A binder for the anti-sigma factor antagonist from Rubrobacter xylanophilus faces a mixed surface. The site is largely helical, with nonpolar side chains and glycines lying close to polar and charged groups. Covering the nonpolar parts releases water, but any polar group buried along the way needs a new partner.

Target: MGILKVREEPGEVVVVGCEPGTALDAANSGELRERAGELLGRSSNLVFDMGGVTFLDSSAIGALVGLMRAARESGGDVRLARVGRDVRTIFELTRLDSVFGIYPSVAEAVRSFTESPGR

Starting design, an 89-residue minibinder: MIKKIIEKVKEFLEEAPDDNYSDLYQFIKDKLVELLSISSDDDQFYTLLAFFIQFLFELSYFESNGVSSSDFSKLLRKKKNQVESMLSQ

Computed backbone of the complex, before any changes:
């Protein structure tokens, strides 16, 4: 059993999240790479719910970027929801806050695909 | 294309004075953005991506903690070696 929780939403959006208090790092981010094909087979429009995520390292960031690029190659995107303060600081540090669409709620991230379909 | 970014980083690191870490930080951030605009799916992309992210974390640590110029010089030497390794592949 992995750390990722997956559910489908209306409009063919798949929401991916983690258990509360998860640090995404080299020890667990491989699951994201391993399951990328499964997730993209369900939908190329993905929302990553960061609400359970307390920390990211370079391995986790690489996995997220890899998933985003694969989604965009399929005509979709990966959009982020509920990015906490500490994780937001990491994204600002790396300028990844300008690369990912970031939304305050999962609902808003899901709706964003209706208003701004994937790239 | 990725090799060109690596070459630019090598050149910048060789010319960087040890009192210009703010300019280095901005340069690396700019190169990360440049890398992310490249359509690529190879291992070199992800190797360089990890290098940039780790370097930015290290530079942010120095900015926050006021690390000595000796420790900064050691970091630069390590990063120059890493860049050379990437170019030889």
């Amino acid at each position: 059993m992995g750390i990722l929780k997956v559910r489908e939403e209306p409009g063919e959006v798949v929401v991916v999240g983690c258990e509360p208090g998860t640090a995404l790092d080299a020890a667990n981010s491989g699951e994201l790479r391993e399951r990328a094909g499964e997730l993209l087979g369900r939908s190329s429009n993905l929302v990553f719910d960061m609400g359970g995520v307390t920390f990211l390292d370079s391995s986790a960031i690489g996995a997220l970027v890899g998933l985003m690029r694969a989604a965009r190659e399929s005509g979709g995107d990966v959009r982020l929801a509920r990015v906490g303060r500490d994780v937001r600081t990491i994204f600002e540090l790396t300028r990844l806050d300008s690369v990912f669409g970031i939304y305050p709620s999962v609902a808003e991230a899901v709706r964003s695909f209706t208003e701004s379909p994937g790239r | 294309m990725i090799k060109k970014i690596i070459e630019k980083v090598k050149e910048f690191l060789e010319e960087a004075p040890d009192d210009n870490y703010s300019d280095l930080y901005q340069f690396i951030k700019d190169k990360l953005v440049e890398l992310l605009s490249i359509s690529s799916d190879d291992d070199q992309f992800y190797t360089l991506l990890a290098f940039f992210i780790q370097f930015l974390f290290e530079l942010s640590y120095f900015e926050s903690n006021g690390v000595s110029s000796s420790d900064f010089s050691k970091l630069l030497r390590k990063k120059k070696n890493q860049v050379e390794s990437m170019l030889s592949q």

All structures here are computed, and every effect on binding is judged from those models rather than measured. The starting design has no reliably modelled position on the target.

## Histidine at 53

What does I53→H do in the binder's third helix? Computed binding goes down. Histidine puts a polar ring in place of a branched hydrocarbon, but neither version docks convincingly, so contacts cannot explain the decline.

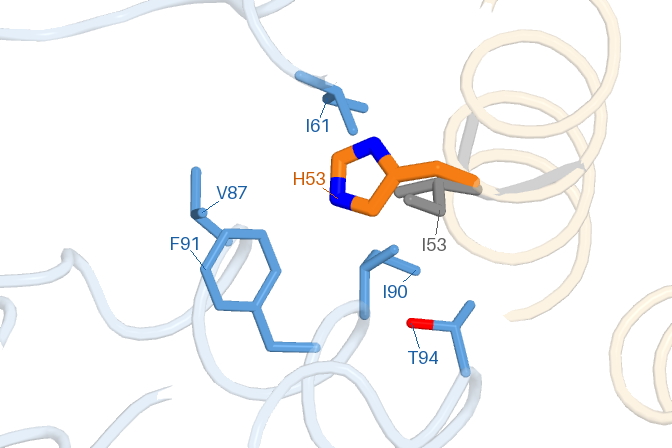
I53→H near target I61, I90 and T94, with the old binder laid onto the new pose, the old side chain gray, the new one orange and target residues blue. Here and below, any dashes link polar atoms that lie close in one sampled model; the discussion ignores those that don't recur across predictions.

## Leucine at 45

How does F45→L, earlier in the same helix, fare? It is expected to reduce affinity. Leucine keeps the position nonpolar while giving up the flat ring. The placement remains uncertain, leaving the cause open, and the starting design stays.

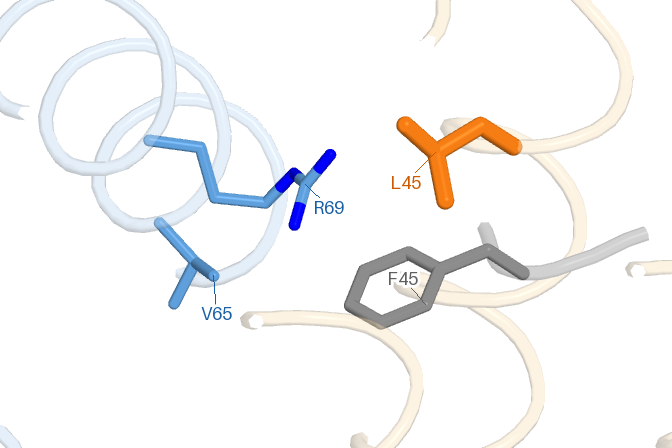
F45→L with target V65 and R69.

## Aspartate at 54

What follows from Q54→D in helix 3? Computed binding goes up sharply. The binder now takes a well-defined position, with D54 hydrogen bonded to target S58. A short carboxylate is a good acceptor for a serine hydroxyl and may help fix the helix in place. This mutant becomes the best design so far.

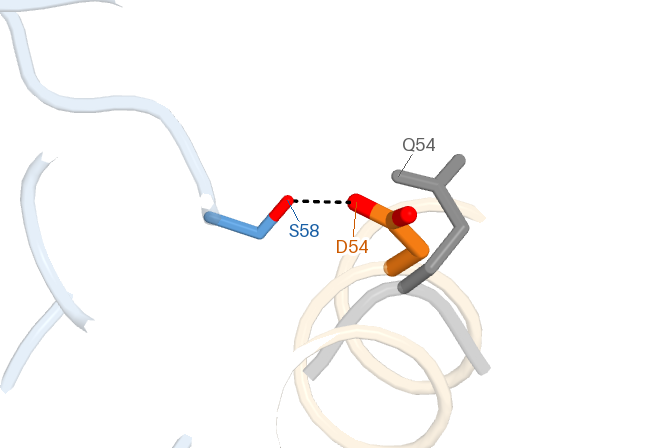
Q54→D with target S58.

## Tryptophan at 45

With D54 in place, what is the effect of F45→W? It is predicted to destabilize the complex greatly. F45 lies against target R69, while the larger indole reaches both R69 and V65. The extra bulk may disturb the fit, though the contacts alone do not show why. Phenylalanine stays.

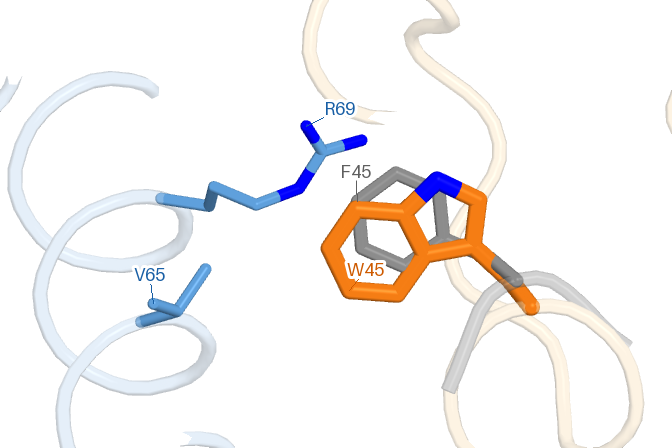
F45→W with target V65 and R69.

## Alanine at 49

How does the binder respond to L49→A in helix 3? Computed binding drops steeply. L49 rests on target V65, and with alanine the binder no longer docks reliably. A methyl group probably cannot span the gap that leucine fills, so L49 is retained.

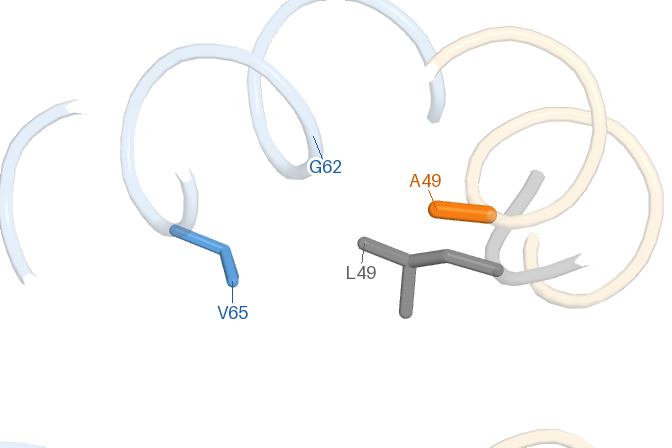
L49→A with target G62 and V65.

## Leucine at 29

What does K29→L bring to helix 2? The edit is predicted to stabilize the complex. K29 touches target R95, placing like charges close together. Leucine keeps that contact, adds target T94 and removes the repulsion, a plausible source of the gain.

Elsewhere, binder Y25 gains a hydrogen bond to the backbone of target L93, while the binder's S40 loses its backbone bond to R69 and its F57 leaves target D57. L29 joins D54 in the best design so far.

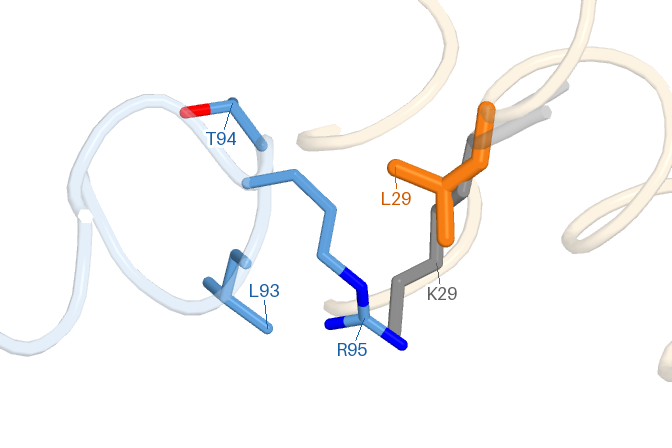
K29→L with target L93, T94 and R95.

## Isoleucine at 36

What happens with L36→I in helix 2? A large reduction in affinity is expected. The backbone of L36 hydrogen bonds to target R69, whereas I36 loses that bond and meets target V65 and V99. Binder D41 also stops lying against R69, although binder Q26 gains a hydrogen bond to target R95 and S40 regains its bond to R69.

Isoleucine branches next to the backbone and may distort the way this segment holds the arginine. Leucine stays.

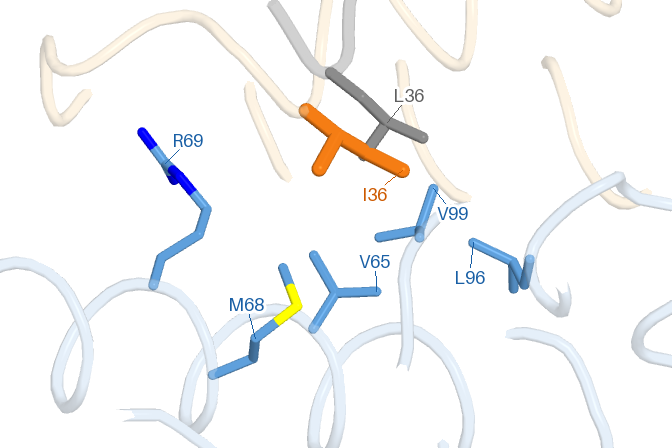
L36→I with target V65, R69 and V99.

## Positions 24, 40 and 41

How does L24→A/S40→A/D41→N compare? Computed binding falls. Position 24, in helix 2, has no lasting target contact in either form. In the following loop, S40 only grazes target R69, while A40 bonds to it through the backbone. D41 forms a salt bridge with R69, and neutral N41 loses contact altogether.

The missing charge pair is a likely cause, but this mutant cannot separate the edits. None is kept.

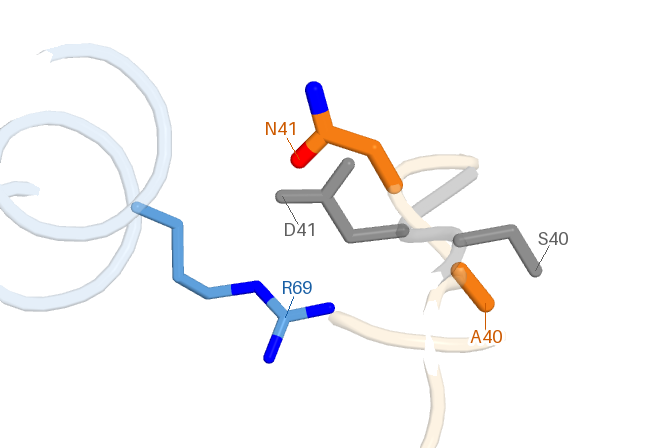
S40→A/D41→N with target R69.

## Position 45 alongside L29

What does F45→W do now that the binder carries L29? Computed binding again goes far down. As before, tryptophan extends the contact from target R69 to V65. Touching more of the target need not mean fitting it better, and F45 remains.

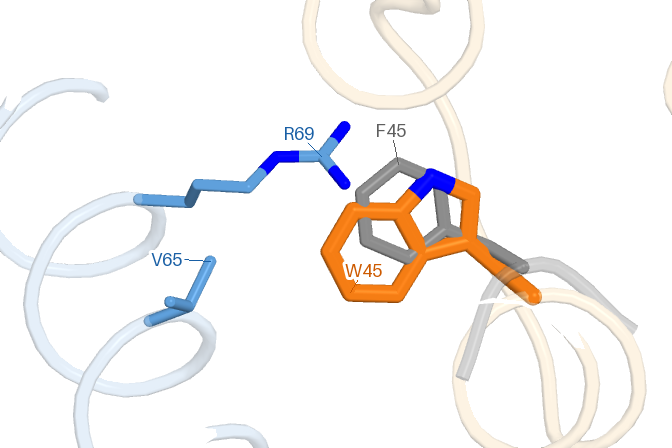
F45→W beside target V65 and R69.

## Positions 33, 56 and 57

What comes of V33→M/L56→I/F57→L? Together they are expected to enhance affinity. In helix 2, V33 has no lasting target contact, but the longer, flexible methionine reaches target R95. In helix 3, I56 keeps leucine's contact with target T94 and adds L93, while L57 sits against target I90 as phenylalanine did.

These side chains may fit the nonpolar surface more closely, though no single edit can take the credit. All three enter the best design so far.

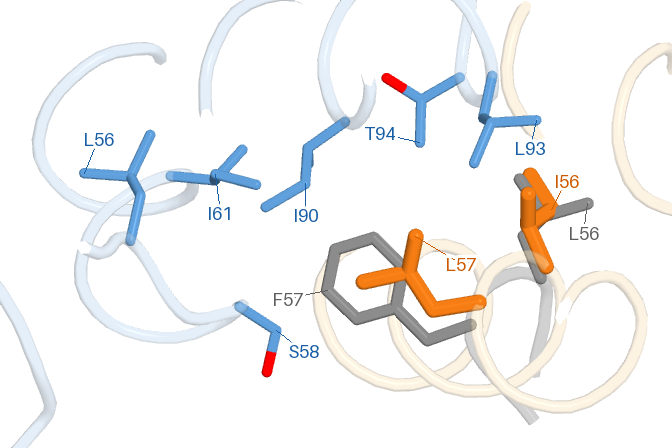
L56→I/F57→L with target I90, L93 and T94.

## Positions 18, 35 and 49

How does D18→K/L35→A/L49→V turn out? It is predicted to destabilize the complex. Loop position 18 stays away from the target with either charge, and A35 in helix 2 just brushes target R69, which L35 did not steadily touch. V49 meets target G62 in place of V65.

Binder M33 shifts from target R95 to V99, and L36 gains V65 and V99, but binder L32 loses target T94 and I56 loses L93. As with alanine, a shorter residue at 49 may fall short of V65, although that edit is not isolated here. The mutant is dropped.

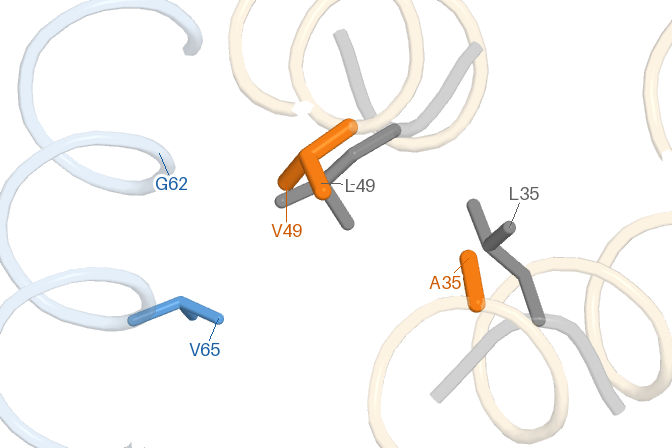
L35→A/L49→V with target G62 and V65.

## Alanine at 40

What does the loop edit S40→A do alone? Computed binding is essentially unchanged. A glancing contact with target R69 becomes a backbone hydrogen bond, with no evident benefit, and serine stays. This suggests that the earlier decline with L24→A/S40→A/D41→N came from one or both of the other edits.

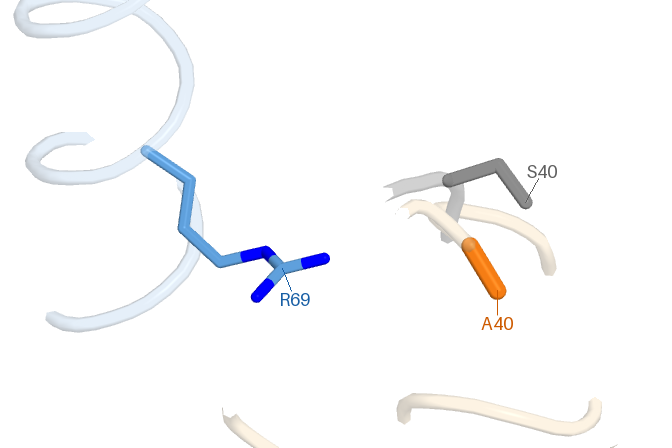
S40→A with target R69.

## Positions 26, 35 and 45

What is the result of Q26→E/L35→A/F45→W? Affinity is expected to decrease. In helix 2, E26 forms a salt bridge with target R95 where glutamine had no steady contact, and position 35 stays clear of the target. W45 spreads beyond target R69 to V65 and G66.

Binder S39 gains a hydrogen bond to target E73, and binder D43 and Y46 engage target R33. However, binder L32 and I53 lose target T94, and M33 loses R95. The new contacts apparently fail to repay that lost packing, and the edits are left behind.

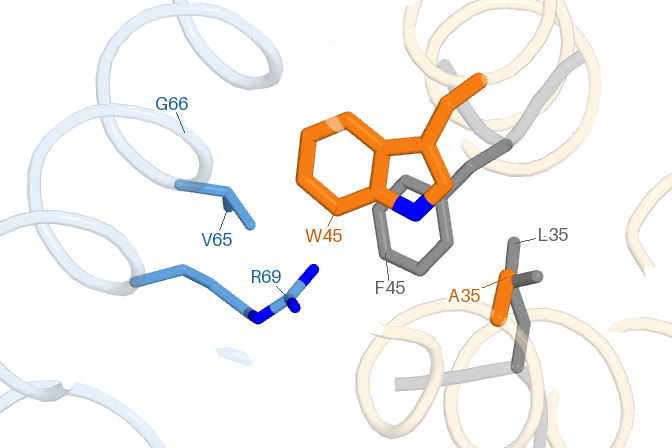
L35→A/F45→W with target V65, G66 and R69.

## Alanine at 54

How does D54→A affect the complex? Strong destabilization is predicted. Alanine cannot accept the hydrogen bond from target S58 and scarcely reaches it. Binder Y46, I53 and I56 also lose their contacts with target G62, T94 and L93, respectively. Those losses along helix 3 support the idea that aspartate positions the whole helix. D54 stays.

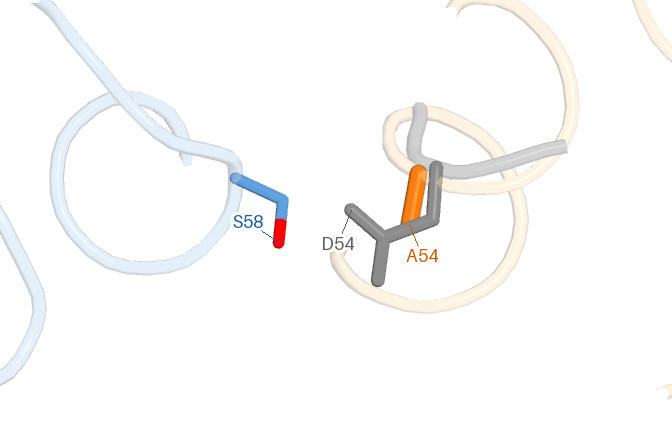
D54→A with target S58.

## Lysine at 16

What does A16→K change in the loop before helix 2? Computed binding holds about level. Neither residue makes a lasting target contact, so the added charge probably faces water. Binder Y46 loses its contact with target G62 at no clear cost. The edit is not carried forward.

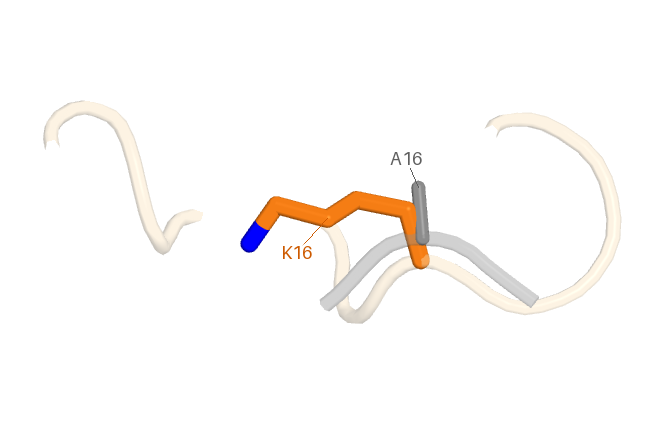
A16→K, with no target residue close enough to be drawn.

## Positions 29, 45 and 53

How does L29→F/F45→R/I53→V fare? Computed binding falls sharply. Beforehand, L29 covers target T94 and R95, F45 lies along R69, and I53 fits among S58, I61 and T94. The mutant has no dependable placement.

Phenylalanine may crowd position 29, arginine at 45 could repel R69, and valine may leave a gap at 53. Their shares of the loss are unknown, and none is adopted.

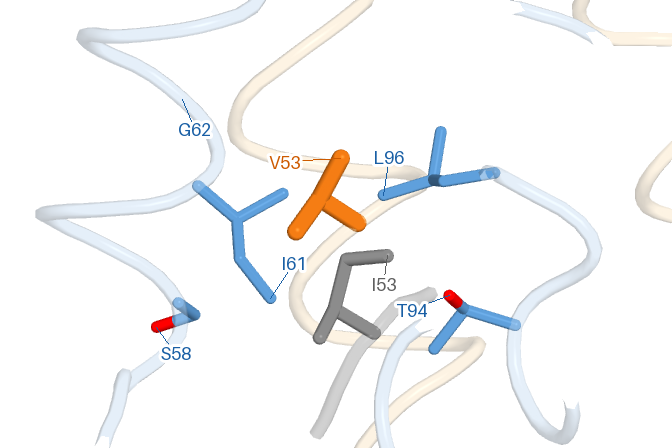
I53→V with target S58, I61 and T94.

## Positions 36, 46 and 50

What follows from L36→I/Y46→P/A50→G? Affinity is expected to drop greatly. I36 again loses the backbone bond to target R69 and only skims the nearby surface. In helix 3, Y46 covers target G62 and G66, but proline loses both contacts. Position 50 grazes target S58 either way.

Binder M33 gains target V99 and L49 gains G62, while L32 and I53 lose T94 and I56 loses L93. Proline and glycine can weaken a helix, but L36→I alone already caused a large predicted loss, so their role is unclear. The mutant is set aside.

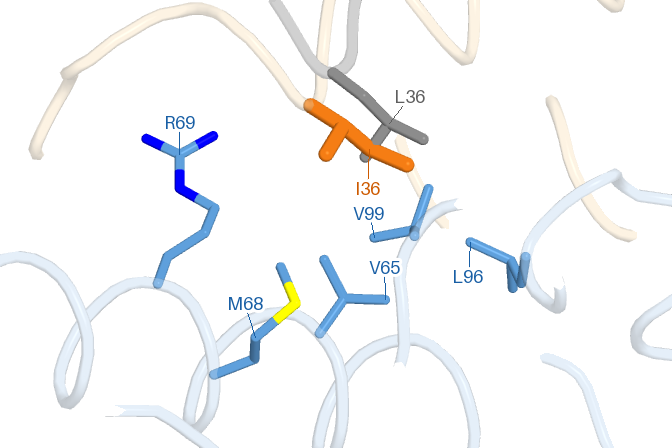
L36→I with target V65, M68, R69, L96 and V99.

## Positions 39, 53 and 57

What does S39→V/I53→F/L57→K do? It is predicted to destabilize the complex severely. Loop residue S39 bonds through its backbone to target R69, I53 contacts S58, I61 and T94, and L57 rests on I90. After the edits, the model cannot place the binder with confidence.

Valine may strain the loop, phenylalanine may be too bulky, and lysine brings charge to a nonpolar patch. These possibilities cannot be separated, and the edits are discarded.

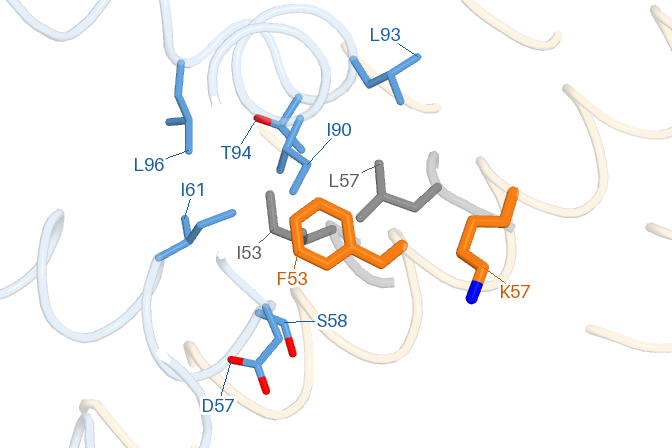
I53→F/L57→K with target S58, I61, I90 and T94.

## What this target wants

The best design overall carries K29→L/V33→M/Q54→D/L56→I/F57→L. Its computed binding is far above that of the start, and its interface is modelled with confidence.

Final design: MIKKIIEKVKEFLEEAPDDNYSDLYQFILDKLMELLSISSDDDQFYTLLAFFIDFILELSYFESNGVSSSDFSKLLRKKKNQVESMLSQ

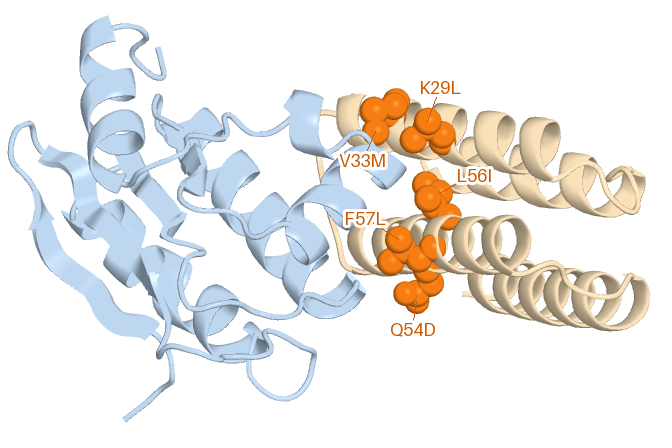
The final complex, with the target pale blue, the binder pale orange and side chains that differ from the start as orange spheres.

The predictions favor a nonpolar face held by well-placed polar contacts. On binder helix 3, the clearest preferences are aspartate at 54 for target S58, leucine at 49 for V65 and phenylalanine at 45 for R69. Binder Y46 covers the target's G62 and G66, while aliphatic residues at 53, 56 and 57 cover its I61, I90, L93 and T94.

On helix 2, the models favor leucine over lysine at 29, beside target R95. Binder L32 and M33 extend the cover over T94 and R95, and Y25 bonds to the backbone of target L93. Target R69 is held by the backbones of binder L36, I38 and S39 and by a salt bridge from D41, a charge that appears worth keeping despite nearby target E73.

The predictions argue against tryptophan at 45, isoleucine at 36, shorter side chains at 49 and alanine at 54. With less certainty, they also discourage replacing I53 or trading the packing around target T94 for new salt bridges.